The target is a nucleotidyltransferase family protein from Hyphomicrobiales.

Target sequence: MRRDEVIARLKQAEPALRARGIRRAAVFGSVARGDNRPDSDIDILVEFEPGSEGSIYDYIRLKEYVASLFEGPVDVIDRDALKPHLRAPAARDTVYAF

Starting antibody Fv, numbered sequentially along each chain: VH: QVQLQESGPGLVAPSQSLSITCTVSGFSLTRYNVNWVRQPPGKGLEWLGMIRYDGSTVYNSALKSRLSISKDNSKSQVFLKMNSLHTDDTARYYCARRKNQGLAYWGQGTTLTVSS VL: DIVLTQSPASLSASVGETVTITCRASGNLFGFLAWYQQKQGKSPQLLVYSASNLEDGVPSRFSGSGSGTQYSLKINSLQPEDFGSYYCQHSEAFIITFGGGTKLEIK

Predicted complex (target, then binder):
Amino acid sequence: MRRDEVIARLKQAEPALRARGIRRAAVFGSVARGDNRPDSDIDILVEFEPGSEGSIYDYIRLKEYVASLFEGPVDVIDRDALKPHLRAPAARDTVYAF
Amino acid sequence: QVQLQESGPGLVAPSQSLSITCTVSGFSLTRYNVNWVRQPPGKGLEWLGMIRYDGSTVYNSALKSRLSISKDNSKSQVFLKMNSLHTDDTARYYCARRKNQGLAYWGQGTTLTVSS
Amino acid sequence: DIVLTQSPASLSASVGETVTITCRASGNLFGFLAWYQQKQGKSPQLLVYSASNLEDGVPSRFSGSGSGTQYSLKINSLQPEDFGSYYCQHSEAFIITFGGGTKLEIK
Repeated sequence: MRRDEVIARLKQAEPALRARGIRRAAVFGSVARGDNRPDSDIDILVEFEPGSEGSIYDYIRLKEYVASLFEGPVDVIDRDALKPHLRAPAARDTVYAF
Repeated sequence: QVQLQESGPGLVAPSQSLSITCTVSGFSLTRYNVNWVRQPPGKGLEWLGMIRYDGSTVYNSALKSRLSISKDNSKSQVFLKMNSLHTDDTARYYCARRKNQGLAYWGQGTTLTVSS
Repeated sequence: DIVLTQSPASLSASVGETVTITCRASGNLFGFLAWYQQKQGKSPQLLVYSASNLEDGVPSRFSGSGSGTQYSLKINSLQPEDFGSYYCQHSEAFIITFGGGTKLEIK
């Protein structure tokens, strides 16, 4: 799936994602760089609204909701769950939809 | 070219089990999800469940206790099993795949009749 | 637990007329609604996805619209091949729900 298509689908879903407490969503990794194979996994980064932390079950359901926007393998990463030393490298390969 | 084709027993007695096979081509079961949908004669469409690329399953909650979906990635086959059949399970059974936000690819369907 | 209610349940129309079929949802669909056509004895065919995007190969006389809880399929200048059944469909977190259907018959 191409970067443009991933971004467009995230933008279409923005109201639904915001209703679930997501303030920003992005594609990162090989799809974001444009060097992915047609079969490459889709890497999605999400950022939550401040103070919107829920239970671990809410988090799991939210990750599954984001994954359901796409066919096939999707990895959904909470930006705040990244270790500090990984945040700068991830940001360089990130294209925000919103 | 994406294709899906269902095959099944045609006629089954009540209380027995159903097994229907969906054979796919033009895409890999390791990359795409496959859905099952049925339609009783003269009635609407009812989603039964899905098997995901990773083998995990999602079921219609009303039927979950009787359904099992599995697959063989190497044979490009998806299997629908349903236990404890009633005459109400008489329907045309389809497998289908999503393209975008809709089910763009459908098999021709196979008819199951549950009758004594 | 989203419920989709289609109206009308059946509709009679003549070739050349314009018709509109509606789908009402019990909750916000956020535009994730699809429309299907099914002719007698055939598999369903996707017409519209994401409320208003026309599937490849579908004639431009078909159009979808709507937001929130209310969606419509419009068919301009009906042709003989347009008679059949129409279904709306929503998906959320892998769960798929169909509307009850609308049968479009020749007058």

Every structure and effect described here comes from a prediction model, and real binding may differ.

## Mutant 1

We begin with H:Arg31Lys, H:Arg98Asn and L:Phe32Leu, where H: marks the antibody's heavy chain, L: its light chain, and target residues have no prefix. H:Arg31 rests against Asp39, and L:Phe32 against Gln12 and Ala13. H:Arg98, in CDR-H3, sits near the like-charged Arg9, forms a salt bridge with Glu71 and hydrogen-bonds to the Ser68 backbone.

Predicted affinity falls sharply. The model cannot place the antibody reliably, so we have no new contacts to read. Losing the salt bridge may matter, but three swaps share the blame.

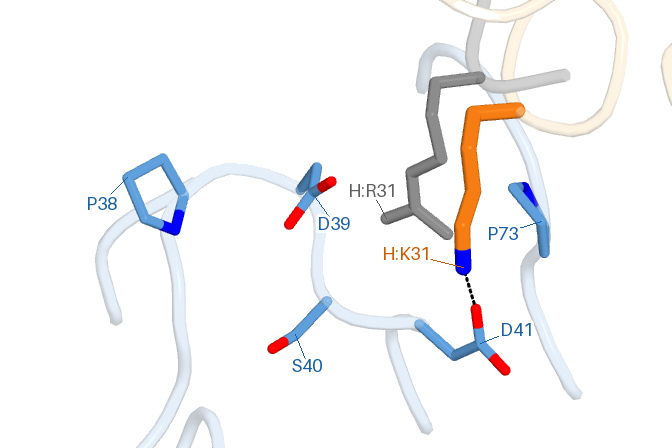
H:Arg31Lys beside target residues Pro38 to Asp41 and Pro73, with the old side chain gray, the new one orange and the target blue. Dashes in these pictures mark polar contacts in a single prediction; the text counts only contacts that most of the models share.

## Mutant 2

Back on the starting design, H:Arg52Met changes a CDR-H2 residue that pairs with Glu64.

This mutant underperforms in silico. Methionine finds no lasting partner, and H:Asn33 loses its backbone hydrogen bond to Glu71, though L:Phe94 now reaches Glu64. That acid probably favors a positive neighbor.

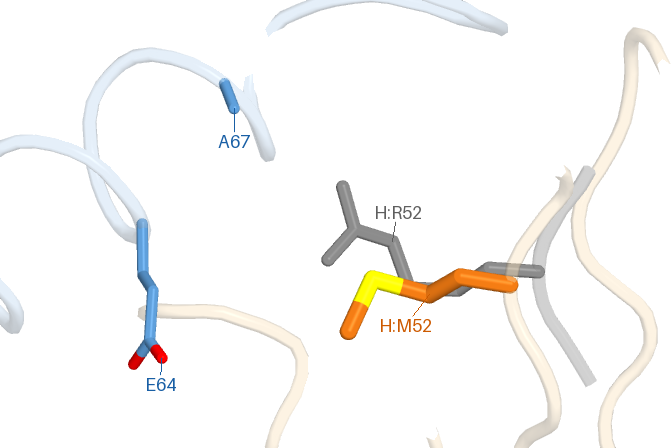
H:Arg52Met with target Glu64 and Ala67.

## Mutant 3

Next, H:Arg98Tyr replaces Glu71's salt-bridge partner. With it come L:Phe30Ser, at a ring lying over Pro15 and Ala16, and L:Ser50Asp, at a residue hydrogen-bonded to Gln12.

The combination is predicted to be deleterious. L:Asp50 gains a salt bridge with Arg9 and L:Ser30 a backbone hydrogen bond to Gln12, but H:Tyr98 only grazes Glu71. The new polar contacts apparently cannot repay the lost charge pair and nonpolar cover.

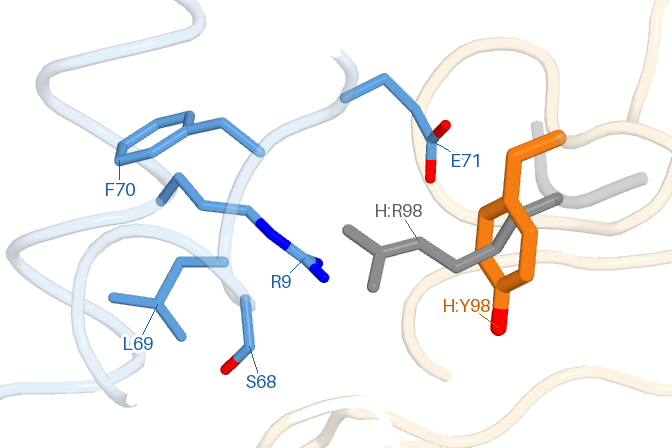
H:Arg98Tyr with target Arg9 and Ser68 to Glu71.

## Mutant 4

Now take H:Arg31His, L:Gly31Asp and L:Phe94Leu. The arginine lies against Asp39, the glycine brushes Gln12, and the phenylalanine, in CDR-L3, covers Ala67 and Ser68.

By the model, this antibody is far less likely to bind. No dependable complex emerges, so the contacts cannot tell us which swap is responsible.

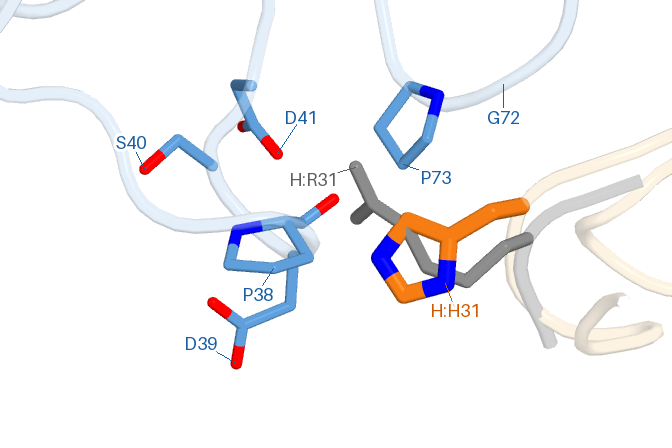
H:Arg31His with target Pro38 to Asp41, Gly72 and Pro73.

## Mutant 5

L:Phe94Arg alone exchanges the ring over Ala67 and Ser68 for a positive charge.

Predicted affinity drops steeply, and the antibody's position becomes uncertain. Although Glu64 is nearby, these small helix residues seem to suit a flat, nonpolar ring much better than a charged chain.

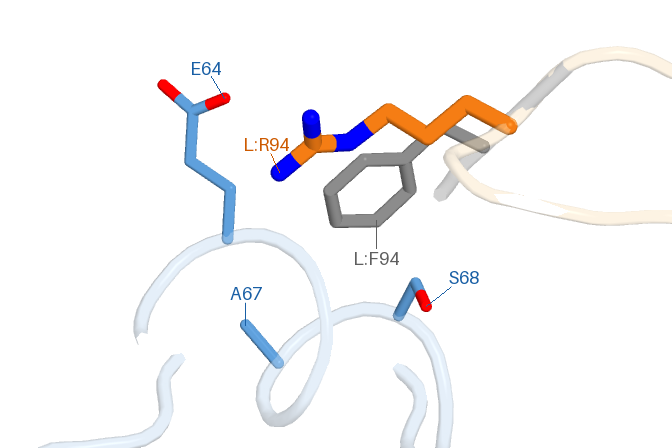
L:Phe94Arg with target Glu64, Ala67 and Ser68.

## Mutant 6

H:Tyr32Arg changes a CDR-H1 ring that leans against Glu71.

The swap is predicted to be beneficial, and we carry it forward. Arginine keeps that contact and H:Gln101 now meets Arg9, while H:Asn33 loses its bond to Glu71. No new salt bridge appears, but positive charge near the acid is a plausible explanation.

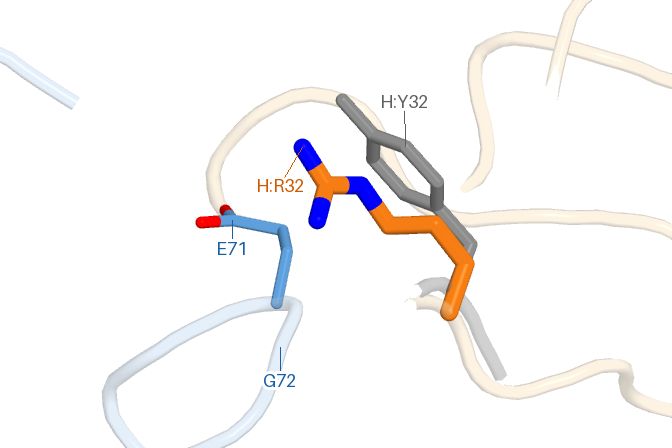
H:Tyr32Arg with target Glu71 and Gly72.

## Mutant 7

To that design we add H:Arg52His and L:Phe30Ala. Here H:Arg52 only skims Ala67, while L:Phe30 still covers Pro15 and Ala16.

The pair is far inferior by the score. Histidine makes no stable contact. L:Ala30 and L:Gly31 form backbone hydrogen bonds to Gln12, but L:Ser50 loses its bond there, as does H:Arg31 with Ser40. Uncovering Pro15 and Ala16 may contribute, as in mutant 3.

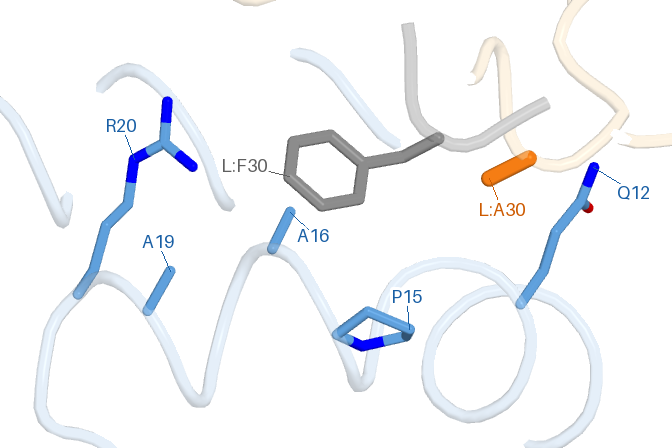
L:Phe30Ala with target Gln12, Pro15, Ala16, Ala19 and Arg20.

## Mutant 8

H:Thr30Ile alters a residue at the fringe of Pro73, and L:Phe94Leu again replaces the ring on Ala67 and Ser68.

The mutant underperforms badly in silico, with no trustworthy binding geometry. Given mutant 5, we suspect the missing ring, though the isoleucine cannot be cleared.

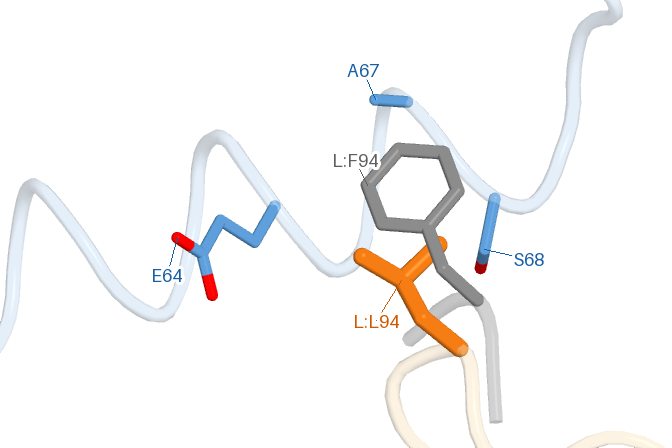
L:Phe94Leu with target Glu64, Ala67 and Ser68.

## Mutant 9

Consider H:Asn33His, H:Gln101Leu and L:Phe30Tyr. The asparagine hardly reaches Glu71, the glutamine touches Arg9 and hydrogen-bonds to the Leu69 backbone, and the phenylalanine covers Pro15 and Ala16.

Predicted affinity rises, making this the best design so far. H:His33 settles against Glu71, and H:Leu101 meets Leu69 while making a backbone hydrogen bond to Glu71. L:Tyr30 keeps the ring's contacts and, like L:Gly31, gains a backbone bond to Gln12. H:Arg98 also bonds to the Phe70 backbone, although H:Arg31 gives up some contacts. A closer fit around Leu69 to Glu71 may explain the gain, but no swap earns sole credit.

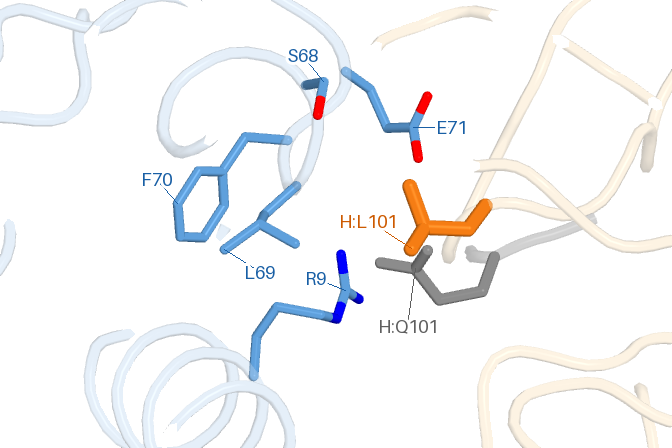
H:Gln101Leu with target Arg9 and Ser68 to Glu71.

## Mutant 10

L:Ala93Gly removes the methyl group from a residue with a backbone hydrogen bond to Ser68.

The change is predicted to be neutral, and we keep alanine. Glycine only brushes Tyr65 and Ser68, and the Gln12 bonds from L:Tyr30 and L:Gly31 disappear. The contacts do not explain why this costs so little.

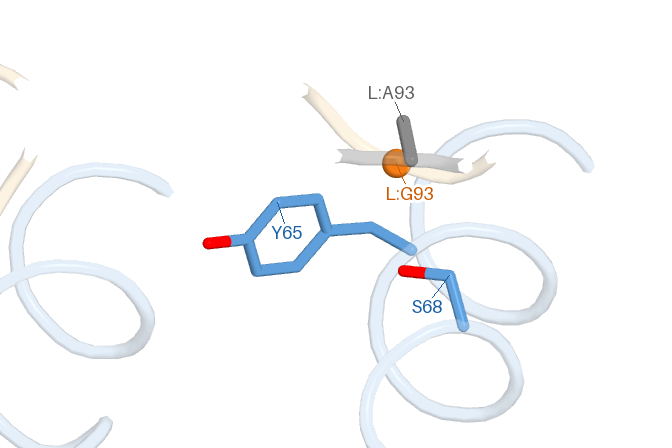
L:Ala93Gly with target Tyr65 and Ser68.

## Mutant 11

Here we combine L:Phe32Ile, L:Glu92Gln and L:Phe94Leu. L:Phe32 now nestles among Arg9, Gln12, Ala13 and Leu69, L:Glu92 pairs with Arg20, and L:Phe94 covers Ala67 and Ser68.

Binding becomes much less likely, by the model, and the antibody shifts on the target. Isoleucine just reaches Tyr65, glutamine has no regular partner, and leucine retains only Ser68. Removing two rings and a salt bridge probably leaves the light chain poorly anchored.

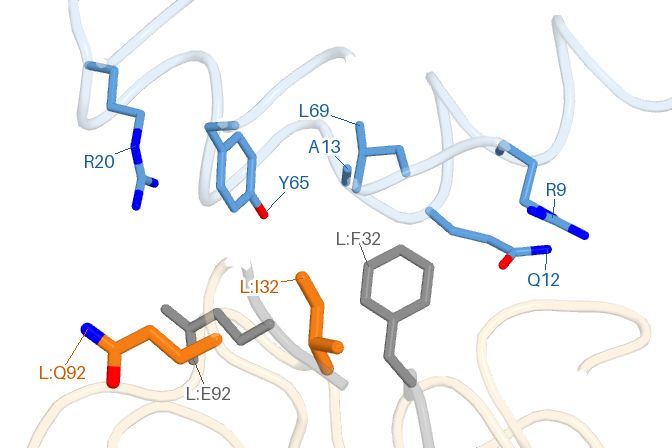
L:Phe32Ile and L:Glu92Gln with target Arg9, Gln12, Ala13, Arg20, Tyr65 and Leu69.

## Mutant 12

This mutant carries H:Arg52His, L:Gly31Tyr and L:Phe32His. In the best design so far, the arginine pairs with Glu64, the glycine has a backbone bond to Gln12, and the phenylalanine lies between Ala13 and Leu69.

It is greatly inferior by the score, and the model settles on no clear arrangement. Lost charge, crowding at the glycine's position and a more polar ring could each contribute.

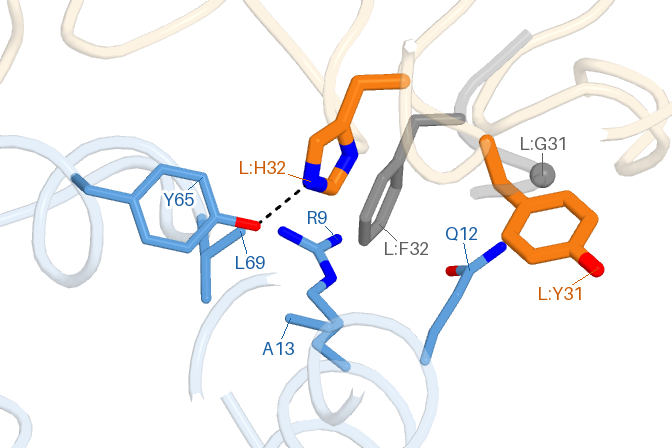
L:Phe32His and L:Gly31Tyr with target Arg9, Gln12, Ala13, Tyr65 and Leu69.

## Mutant 13

H:Arg32Leu, H:Arg98Lys and H:Leu101Ile all change residues touching Glu71. H:Arg98 supplies the salt bridge and bonds to the Ser68 and Phe70 backbones, while H:Leu101 also contacts Leu69.

Predicted affinity falls. H:Leu32 and H:Lys98 still touch Glu71, but the salt bridge and those hydrogen bonds are gone, and H:Ile101 lies against Arg9 instead. Charge alone may not suffice at H:98, since arginine's forked tip can reach more partners than lysine's amine.

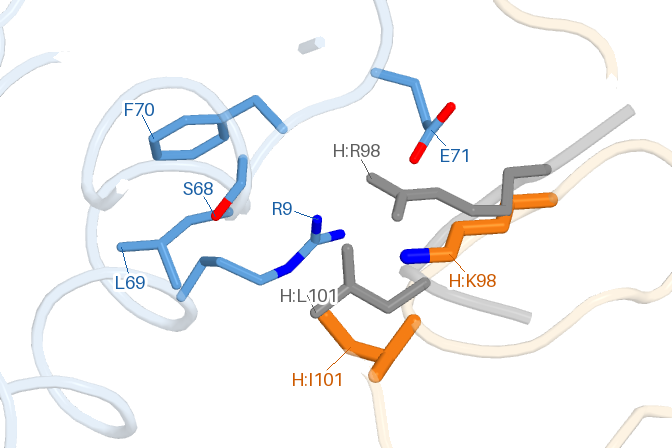
H:Leu101Ile and H:Arg98Lys with target Arg9 and Ser68 to Glu71.

## Mutant 14

We turn to H:His33Ile, L:Tyr30Pro and L:Glu92Asp. Histidine rests on Glu71, tyrosine covers Pro15 and Ala16 with a backbone bond to Gln12, and glutamate pairs with Arg20.

The set is predicted to be strongly deleterious. All three replacements make only glancing contact. Proline lacks a backbone NH and may reshape CDR-L1, while aspartate is probably too short to hold Arg20.

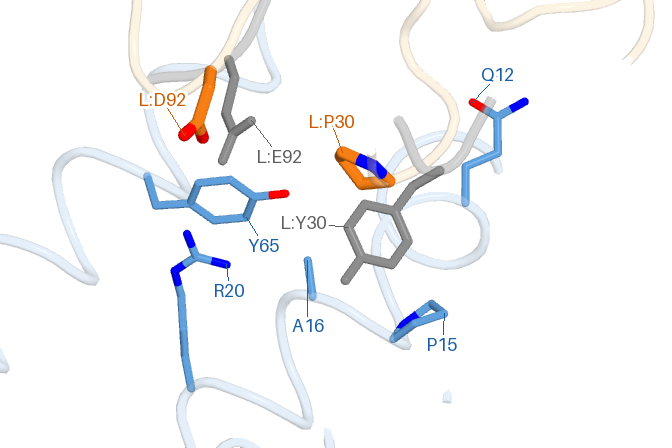
L:Tyr30Pro and L:Glu92Asp with target Gln12, Pro15, Ala16, Arg20 and Tyr65.

## Mutant 15

L:Tyr30Phe and L:Phe32Tyr move a hydroxyl from the ring over Pro15 and Ala16 to the ring among Arg9, Gln12, Ala13 and Leu69.

This arrangement underperforms in silico. L:Tyr32 hydrogen-bonds to the Ala13 backbone but loses Arg9. L:Phe30 keeps its nonpolar contacts, yet both it and L:Gly31 lack the backbone bonds to Gln12. The loop may sit less snugly, though either swap could be the cause.

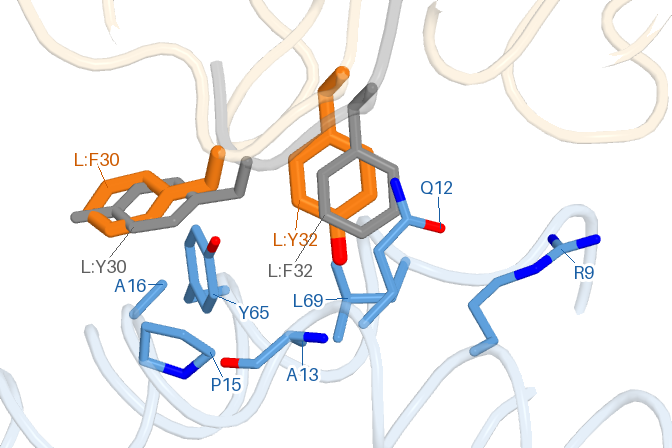
L:Phe32Tyr and L:Tyr30Phe with target Arg9, Gln12, Ala13, Pro15, Ala16, Tyr65 and Leu69.

## Mutant 16

H:Ser56Lys changes a CDR-H2 residue with no regular target partner. L:Tyr30Met replaces the ring that covers Pro15 and Ala16 and has a backbone bond to Gln12.

The mutant outperforms the best design so far in silico, and both swaps stay. Lysine joins H:Arg52 in pairing with Glu64. Methionine keeps tyrosine's contacts and adds Ala13, while L:Glu92 and L:Ala93 engage Tyr65. H:Arg98 loses its bonds to the target backbone but retains its salt bridge. The added charge pair and a flexible nonpolar fit may both help.

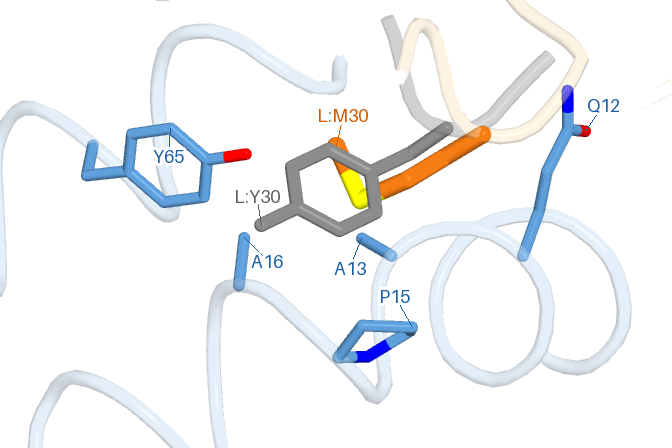
L:Tyr30Met with target Gln12, Ala13, Pro15, Ala16 and Tyr65.

## What this target wants

Mutant 16 is the best overall, far superior to the start by the score, with a confidently modelled interface. It carries H:Tyr32Arg, H:Asn33His, H:Ser56Lys, H:Gln101Leu and L:Phe30Met.

Final sequence: VH: QVQLQESGPGLVAPSQSLSITCTVSGFSLTRRHVNWVRQPPGKGLEWLGMIRYDGKTVYNSALKSRLSISKDNSKSQVFLKMNSLHTDDTARYYCARRKNLGLAYWGQGTTLTVSS VL: DIVLTQSPASLSASVGETVTITCRASGNLMGFLAWYQQKQGKSPQLLVYSASNLEDGVPSRFSGSGSGTQYSLKINSLQPEDFGSYYCQHSEAFIITFGGGTKLEIK

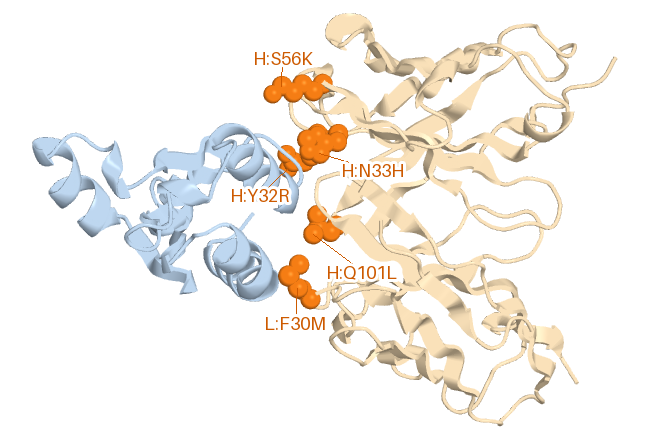
The final complex, with the target pale blue, the antibody pale orange and the side chains that differ from the start as orange spheres.

On the heavy chain, the predictions favor positive side chains facing the target's acids: arginine at H:32 and H:98 for Glu71, H:Arg52 and H:Lys56 for Glu64, and H:Arg31 for Asp39 and Asp41. Histidine at H:33 and leucine at H:101 complete the fit around Leu69 to Glu71.

On the light chain, they favor nonpolar cover for the helices: phenylalanine at L:32 and L:94, and a sizeable residue such as methionine at L:30. Glycine at L:31 lets the backbone approach Gln12, and glutamate at L:92 reaches Arg20 or, in the final design, Tyr65.

They argue against removing the charge at H:52 or putting arginine at L:94. Less directly, because those swaps came in groups, they disfavor replacing H:Arg98 or L:Phe32, leucine at L:94, and small residues or proline at L:30.